Design review of a minibinder against a Streptosporangiaceae SRPBCC family protein

The starting design was a 68-residue minibinder that laid its second helix across helix and strand residues of the target, an SRPBCC family protein from Streptosporangiaceae.

Starting design: SESREIIRRLEEIVEELRERVEEIVEKHNVSLLMKLIFYAHLAIAETELETYKEAVRIREERERRRRQ

Target: MHDDLLRAVMAAASAFSEAGRDLYLDFHPDIRRWSPITDLVGKVRLGVSYTLPDGRELVCEVRLRPHGPAWTVDGTVDLDGEELLLLPEGPEDLLGHYTEQVLEPARRHLDEALRGLANPG

Predicted starting complex, target first:
């Protein structure tokens, strides 16, 4: 019954790890990768964070939580507290799609943030 | 080579991690939440190992081609 959710969680964790490392290598040494997986108040967080030279963090994550007999997922992309993308809470079978959606714009957001540091004003 | 020895040691560590996770989940009736967390960490470890192995394989393929 929950075997499909488990496989999806493992696939998402792997996707964040692979994508996080690949993108980190493209921008190294300016950025380092972080993949926070935590059990915070009954939920699972899967994602990656990138630390920019000025200390801001870009965080791409999905979050799973119990909802009655089922689980729900939402997703966010956040730069230093500013929400760049919000994927609304929905059924757990969205986990794979949401993982792709929070990772898809990551390169663009890193490019824009790093260009802002090089050319302030 | 030193890279292959590192791979062998990492394979042992990841296999021990997998066995420990499976033992805990099977014998201790952990909550689904904890099961998801344990297997997520395992998936990350396995992914990083496979990435390292692939990097070593590519480097070795390149070296063989240069020698021929």
């Amino acid at each position: 019954m929950h075997d499909d959710l488990l496989r999806a969680v493992m696939a998402a964790a792997s996707a964040f790890s692979e994508a996080g490392r690949d993108l980190y290598l493209d921008f190294h040494p300016d950025i380092r990768r972080w993949s926070p997986i935590t059990d915070l108040v009954g939920k699972v967080r899967l994602g990656v964070s990138y630390t920019l030279p000025d200390g801001r963090e870009l965080v791409c994550e999905v979050r799973l939580r119990p909802h009655g007999p089922a689980w729900t997922v939402d997703g966010t992309v956040d730069l230093d507290g500013e929400e760049l993308l919000l994927l609304p809470e929905g059924p757990e079978d969205l986990l794979g799609h949401y993982t792709e959606q929070v990772l898809e714009p990551a390169r663009r957001h890193l490019d824009e943030a790093l260009r802002g540091l090089a050319n302030p004003g | 080579s030193e890279s292959r020895e590192i791979i062998r040691r990492l394979e042992e560590i990841v296999e021990e991690l997998r066995e420990r996770v499976e033992e805990i989940v099977e014998k201790h009736n952990v909550s689904l939440l904890m099961k998801l967390i344990f297997y997520a960490h395992l998936a990350i470890a396995e992914t990083e190992l496979e990435t390292y192995k692939e990097a070593v394989r590519i480097r070795e393929e390149r070296e063989r081609r240069r020698r021929q």

At one end of the interface, binder L32, L33, L36, I37 and Y39 covered a largely nonpolar patch including target L5, L6, V9, M10, V44 and W71. At the other, binder T47, E48 and T51 made polar contacts with target S14, R33 and R21, respectively. All structures and binding outcomes here were computed, not measured.

1. L36→E replaced a binder leucine nestled among target L5, L6, V9, V44 and W71. Binding-wise, the variant was predicted to be severely impaired relative to the start. It could not be placed reliably on the target, probably because burying a charge among nonpolar side chains is costly.

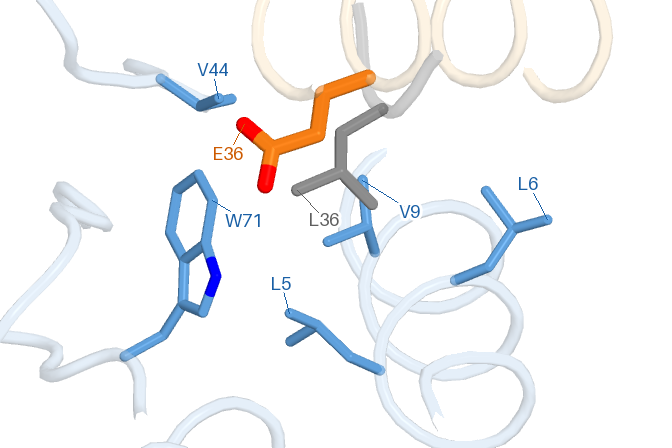
L36→E laid onto the earlier pose, with the old side chain gray, the new one orange, and target L5, L6, V9, V44 and W71 blue. Each close-up shows one of several predicted models, with close polar atoms joined by dashes; some don't hold up in repeat predictions, and the text doesn't count them.

2. A40→T changed a binder alanine that only grazed target V9, A13 and L46. In the prediction, the variant looked like a step backward. Threonine pressed against target L46 while binder L33 lost target G42 and K43, suggesting that the branched side chain nudged the helix.

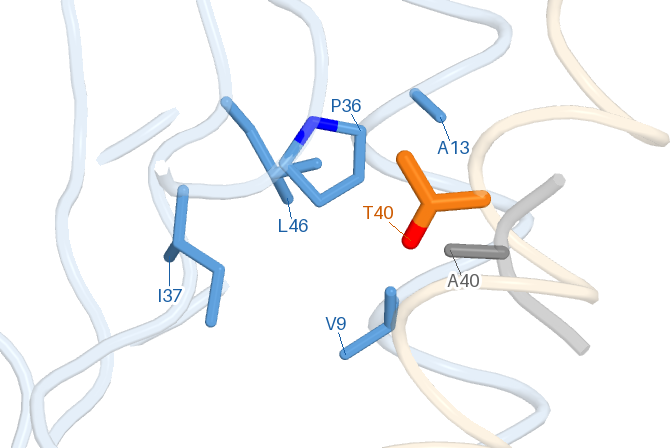
A40→T with target V9, A13, P36, I37 and L46.

3. E48→Y replaced the binder glutamate that formed a salt bridge with target R33. When it was introduced, the modelled complex was far weaker. No dependable pose emerged, so contacts could not show whether lost charge or added bulk was responsible.

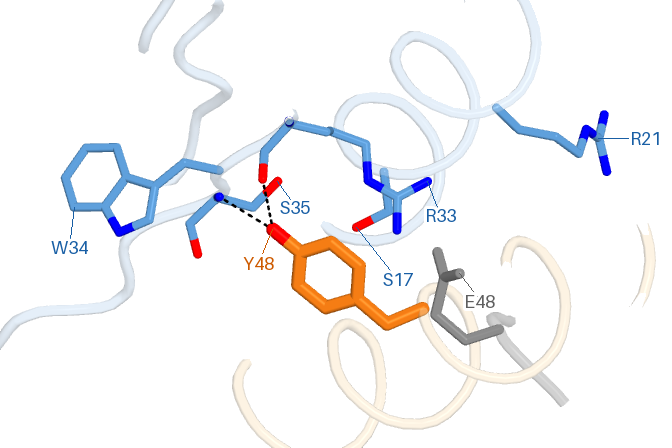
E48→Y with target S17, R21, R33, W34 and S35.

4. E48→N exchanged the same partner of target R33 for a small amide. With this change, the binder's predicted hold was essentially unchanged, and the start remained the running best. Asparagine merely brushed target S17, so the salt bridge seemed dispensable and tyrosine's bulk the likelier problem.

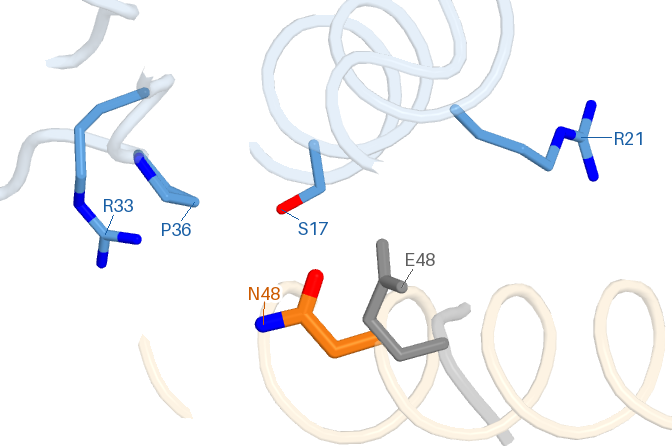
E48→N with target S17, R21, R33 and P36.

5. L33→A trimmed a binder leucine lying against target G42, K43 and W71. The change was predicted to benefit binding and was carried into the running best. Alanine kept only target G42, and binder L36 lost target V44, but binder I37 gained target P36 and I37, and binder A40 also reached P36. A smaller residue may have let the helix settle toward the strand.

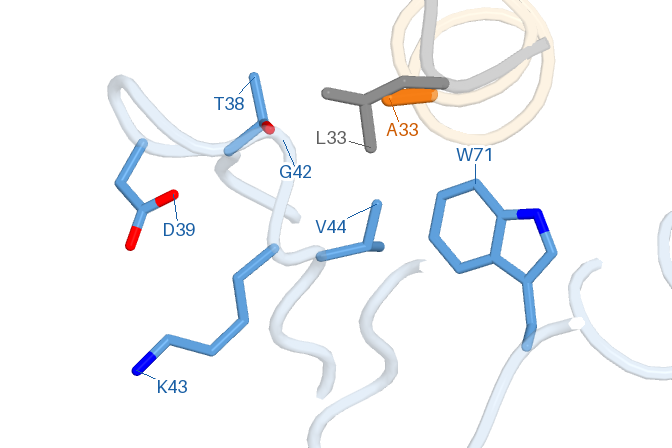
L33→A with target T38, D39, G42, K43, V44 and W71.

6. T47→L replaced a binder threonine that hydrogen-bonded to target S14 and touched S17 and E18. Predicted binding was badly impaired. Leucine reached all three residues but made no hydrogen bond, which probably mattered on such a polar surface.

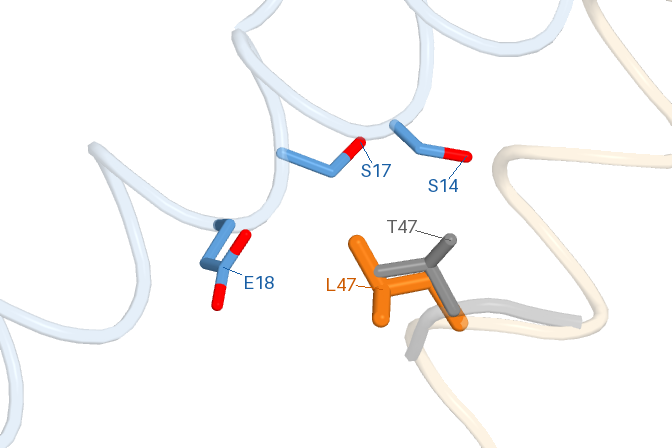
T47→L with target S14, S17 and E18.

7. A33→R put a long, charged side chain where the binder's new alanine touched target G42. The modelled variant looked like a step backward. Arginine kept G42 and reached target W71, as leucine had, consistent with small size mattering more here than extra contact.

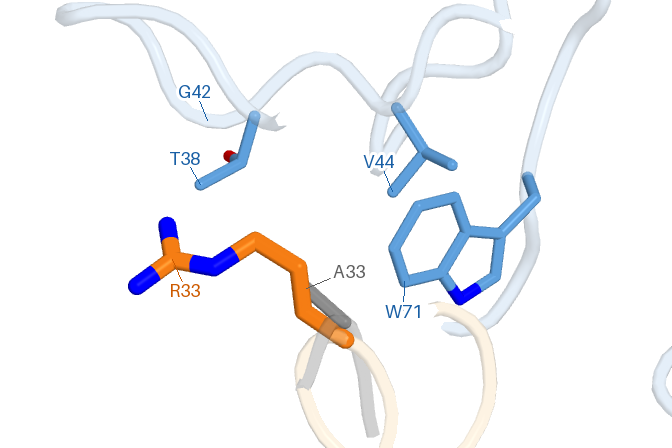
A33→R with target T38, G42, V44 and W71.

8. I44→M changed a binder isoleucine resting on target A13 and P36. When it was introduced, the predicted complex was about as tight as before, and the change was not kept. Methionine covered the same residues, apparently an adequate nonpolar substitute, although binder E48 lost its salt bridge with target R33.

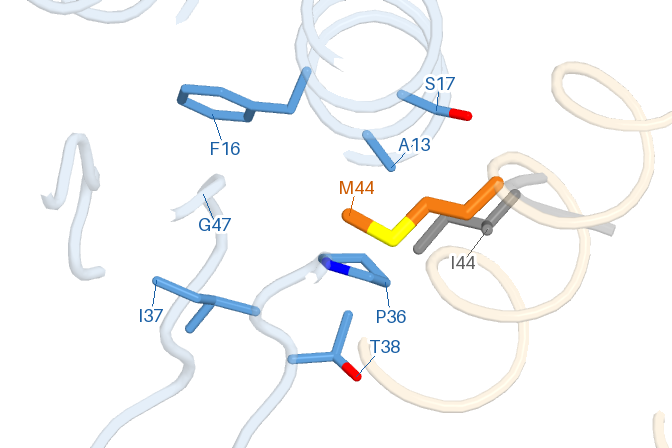
I44→M with target A13, F16, S17, P36 and their neighbors.

9. I37→V shortened a binder isoleucine that contacted target P36, I37, T38 and V44. With this change, the computed hold tightened, and the variant became the running best. Valine touched the same residues, so the contacts did not explain the gain.

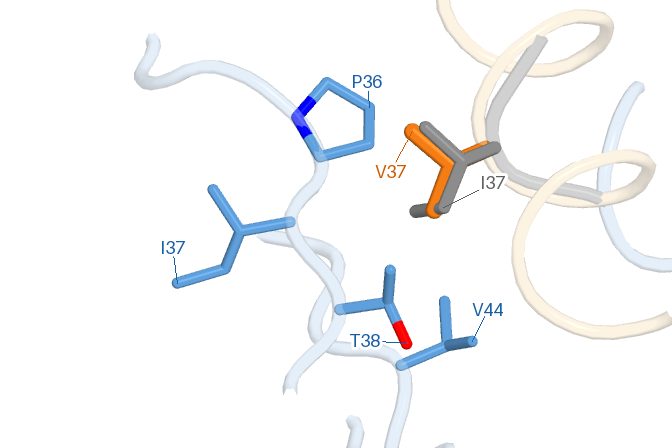
Binder I37→V with target P36, I37, T38 and V44.

10. E48→H put an imidazole ring in place of the binder glutamate paired with target R33. Applied to the running best, it was predicted to be highly detrimental to binding. Histidine hydrogen-bonded to target S17 instead. Since asparagine had been tolerated and tyrosine had not, rings seemed to fit poorly here.

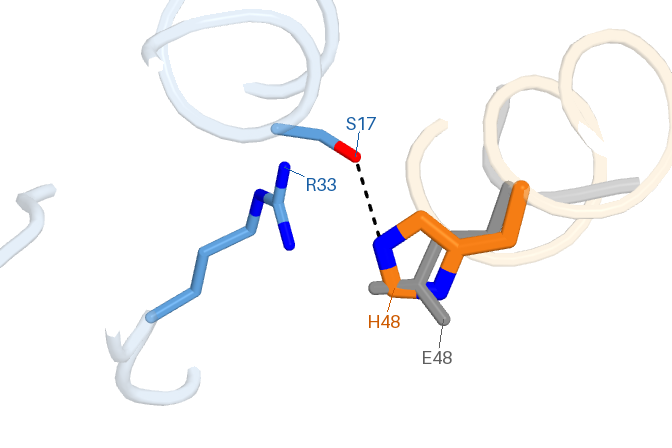
E48→H with target S17 and R33.

11. L32→F enlarged a binder leucine that lay against target H2 and W71. Binding-wise, the variant was predicted to be roughly unchanged, and leucine stayed. Phenylalanine added target L5, and binder M34 and L36 gained contacts, but binder A33 and V37 lost some. The gains and losses may have cancelled.

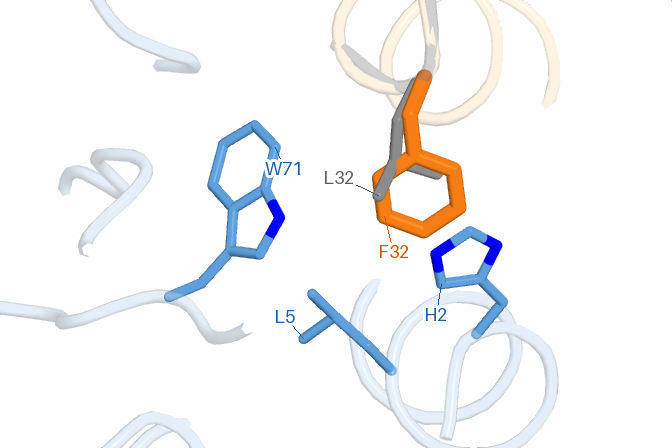
L32→F with target H2, L5 and W71.

12. A40→W replaced a binder alanine that now touched target P36. In the prediction, this looked like a long step backward. Tryptophan spread over target V9, A12, A13, F16, P36, L46 and G47, but binder L36 lost target W71, and binder V37 lost target I37 and V44. As with threonine, added bulk seemed to unseat neighboring residues.

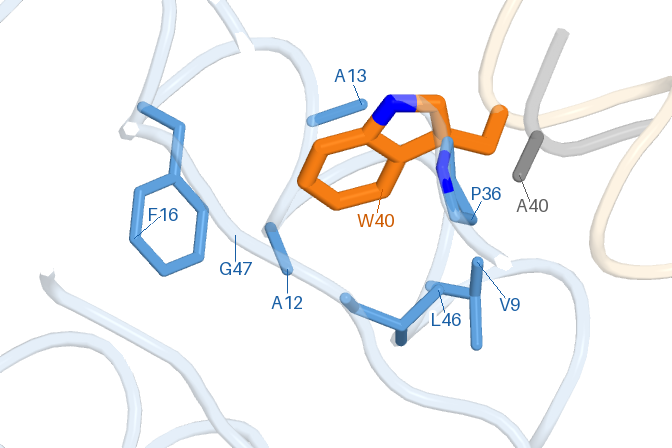
A40→W with target V9, A12, A13, F16, P36, L46 and G47.

13. L32→W substituted an indole for the binder leucine beside target H2 and W71. When it was introduced, the modelled complex was weaker. Tryptophan kept H2 but lost W71, while binder A33 gained target T38. It was perhaps too large to sit where leucine and phenylalanine had.

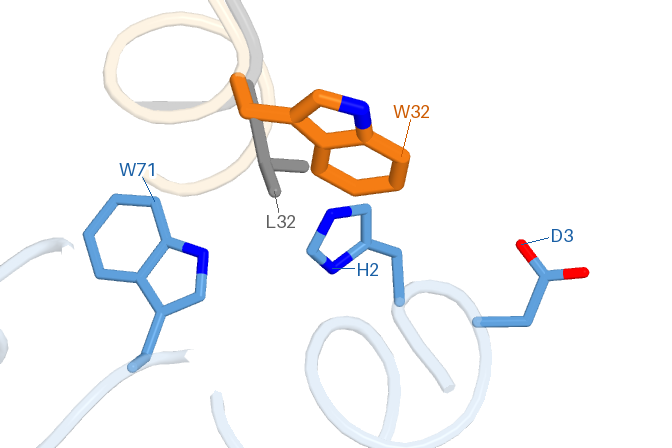
L32→W with target H2, D3 and W71.

14. T47→L was repeated with binder V37 in place, removing a threonine that hydrogen-bonded to target S14 and lay against S14, S17 and E18. The predicted hold loosened sharply. Leucine again kept the neighbors without the bond, while binder V37 lost target I37 and binder H41 lost its hydrogen bond to the target P36 backbone. The hydroxyl again appeared important.

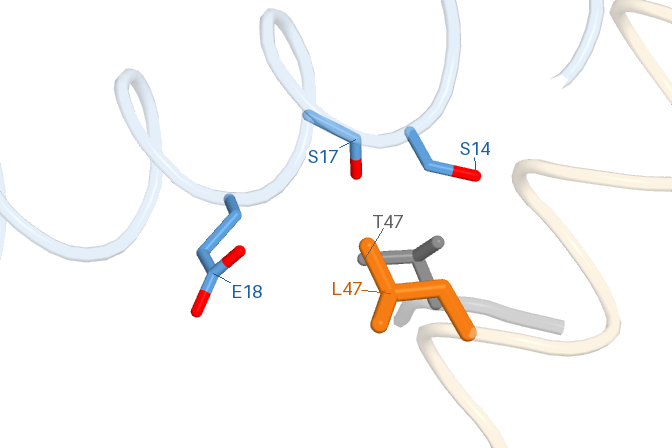
T47→L beside target S14, S17 and E18.

15. H41→K replaced a binder histidine that touched target S35 and P36 and hydrogen-bonded to the P36 backbone. The change was predicted to benefit binding and joined the running best. Lysine hydrogen-bonded to both the backbone and side chain of target T38. Binder A33 and M34 gained target L40 and binder V37 gained target D39, while their contacts with target G42, P36 and I37 lapsed. The long, flexible donor probably anchored the helix further along the strand.

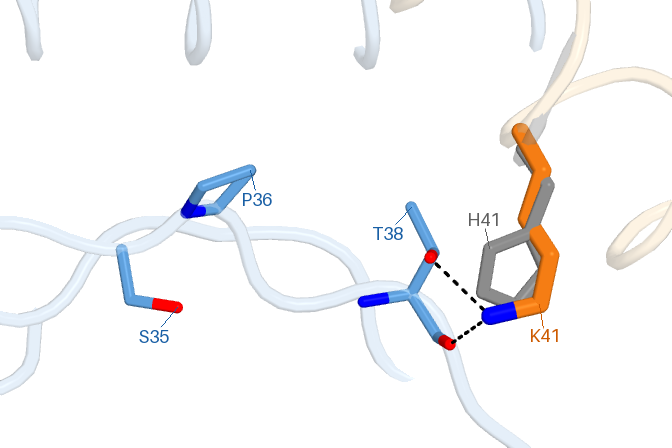
H41→K with target S35, P36 and T38.

16. K41→V replaced that binder lysine, bonded to target T38, with a short nonpolar residue. Binding-wise, the variant was predicted to be greatly impaired. Valine touched target P36, the pose moved, and binder A33 slid from target L40 back to G42. This supported the idea that the T38 hydrogen bonds held the helix in position.

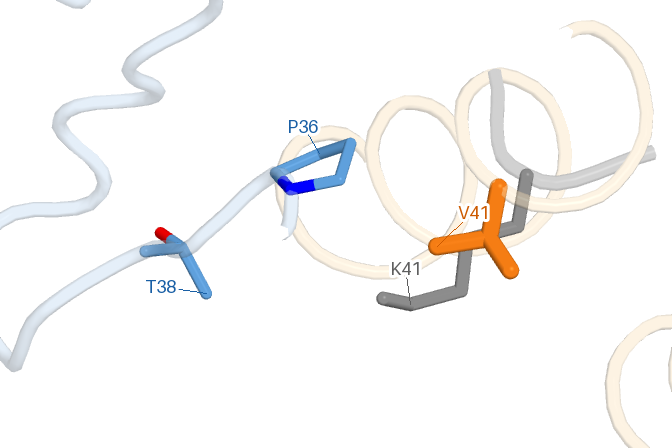
K41→V with target P36 and T38.

17. A43→V enlarged a binder alanine that sat against target M10. The modelled variant looked like a major step backward. Valine added target A13 and S14, and binder E48 regained target R33, but binder A33, V37 and A40 lost target L40, D39 and T38, respectively. The extra methyl groups probably levered the helix off the strand.

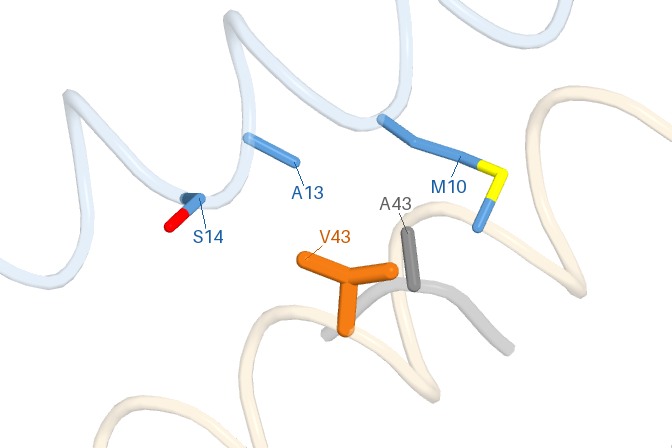
A43→V with target M10, A13 and S14.

18. I44→Y changed a binder isoleucine that now spanned target A13, S17, P36 and T38. When it was introduced, the predicted complex was weaker. Tyrosine met target A13, S17 and S35 in a displaced pose, and binder K41 lost its bond to the target T38 backbone. The rigid ring apparently fitted less well than isoleucine or flexible methionine.

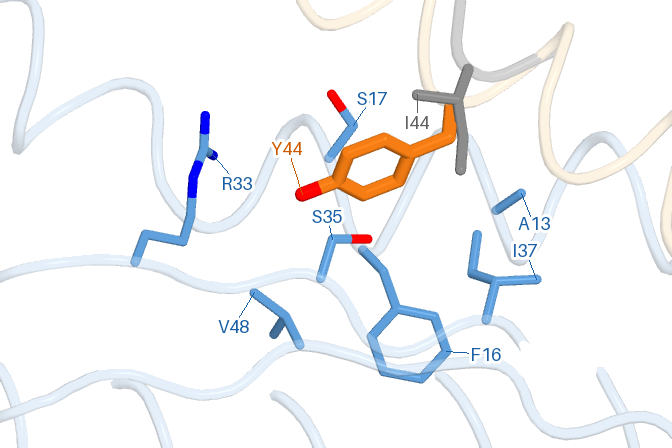
I44→Y with target A13, F16, S17, R33, S35, I37 and V48.

The best design overall carried L33→A, I37→V and H41→K. Its interface was modelled with confidence, and it was predicted to bind far better than the start.

Final design: SESREIIRRLEEIVEELRERVEEIVEKHNVSLAMKLVFYAKLAIAETELETYKEAVRIREERERRRRQ

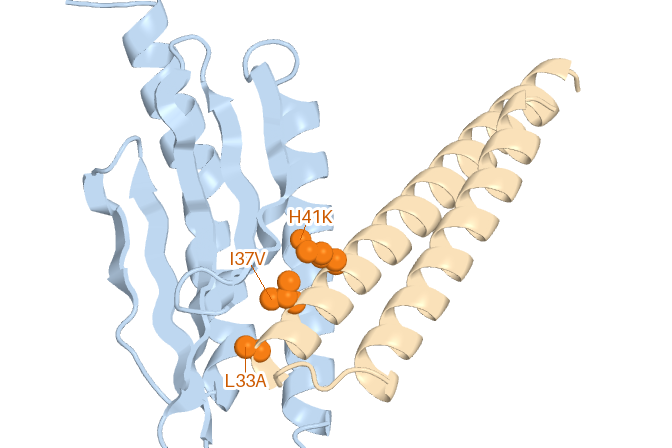
The final complex, with the target pale blue, the binder pale orange and the side chains that differ from the start as orange spheres.

The predictions favored a helix with a nonpolar end, a close-fitting middle and well-placed hydrogen bonds. Binder L36 belonged against target L5, L6, V9 and W71, with leucine or phenylalanine at binder position 32 and valine at 37. Binder Y39 covered target L6 and M10 but was never varied. Alanine did best at binder positions 33, 40 and 43, and isoleucine or methionine suited 44. The favored polar anchors were binder K41, bonded to target T38, and binder T47, bonded to target S14. Binder E48 ended up paired with target R21, although asparagine had served about as well in the starting design.

The predictions argued against a negative charge at binder position 36, larger residues at 33, 40 and 43, nonpolar replacements at 41 and 47, tryptophan at 32, and rings at 44 or 48. Side chains that reached more of the target often fared worse, apparently because they disturbed the seating of the rest of the helix.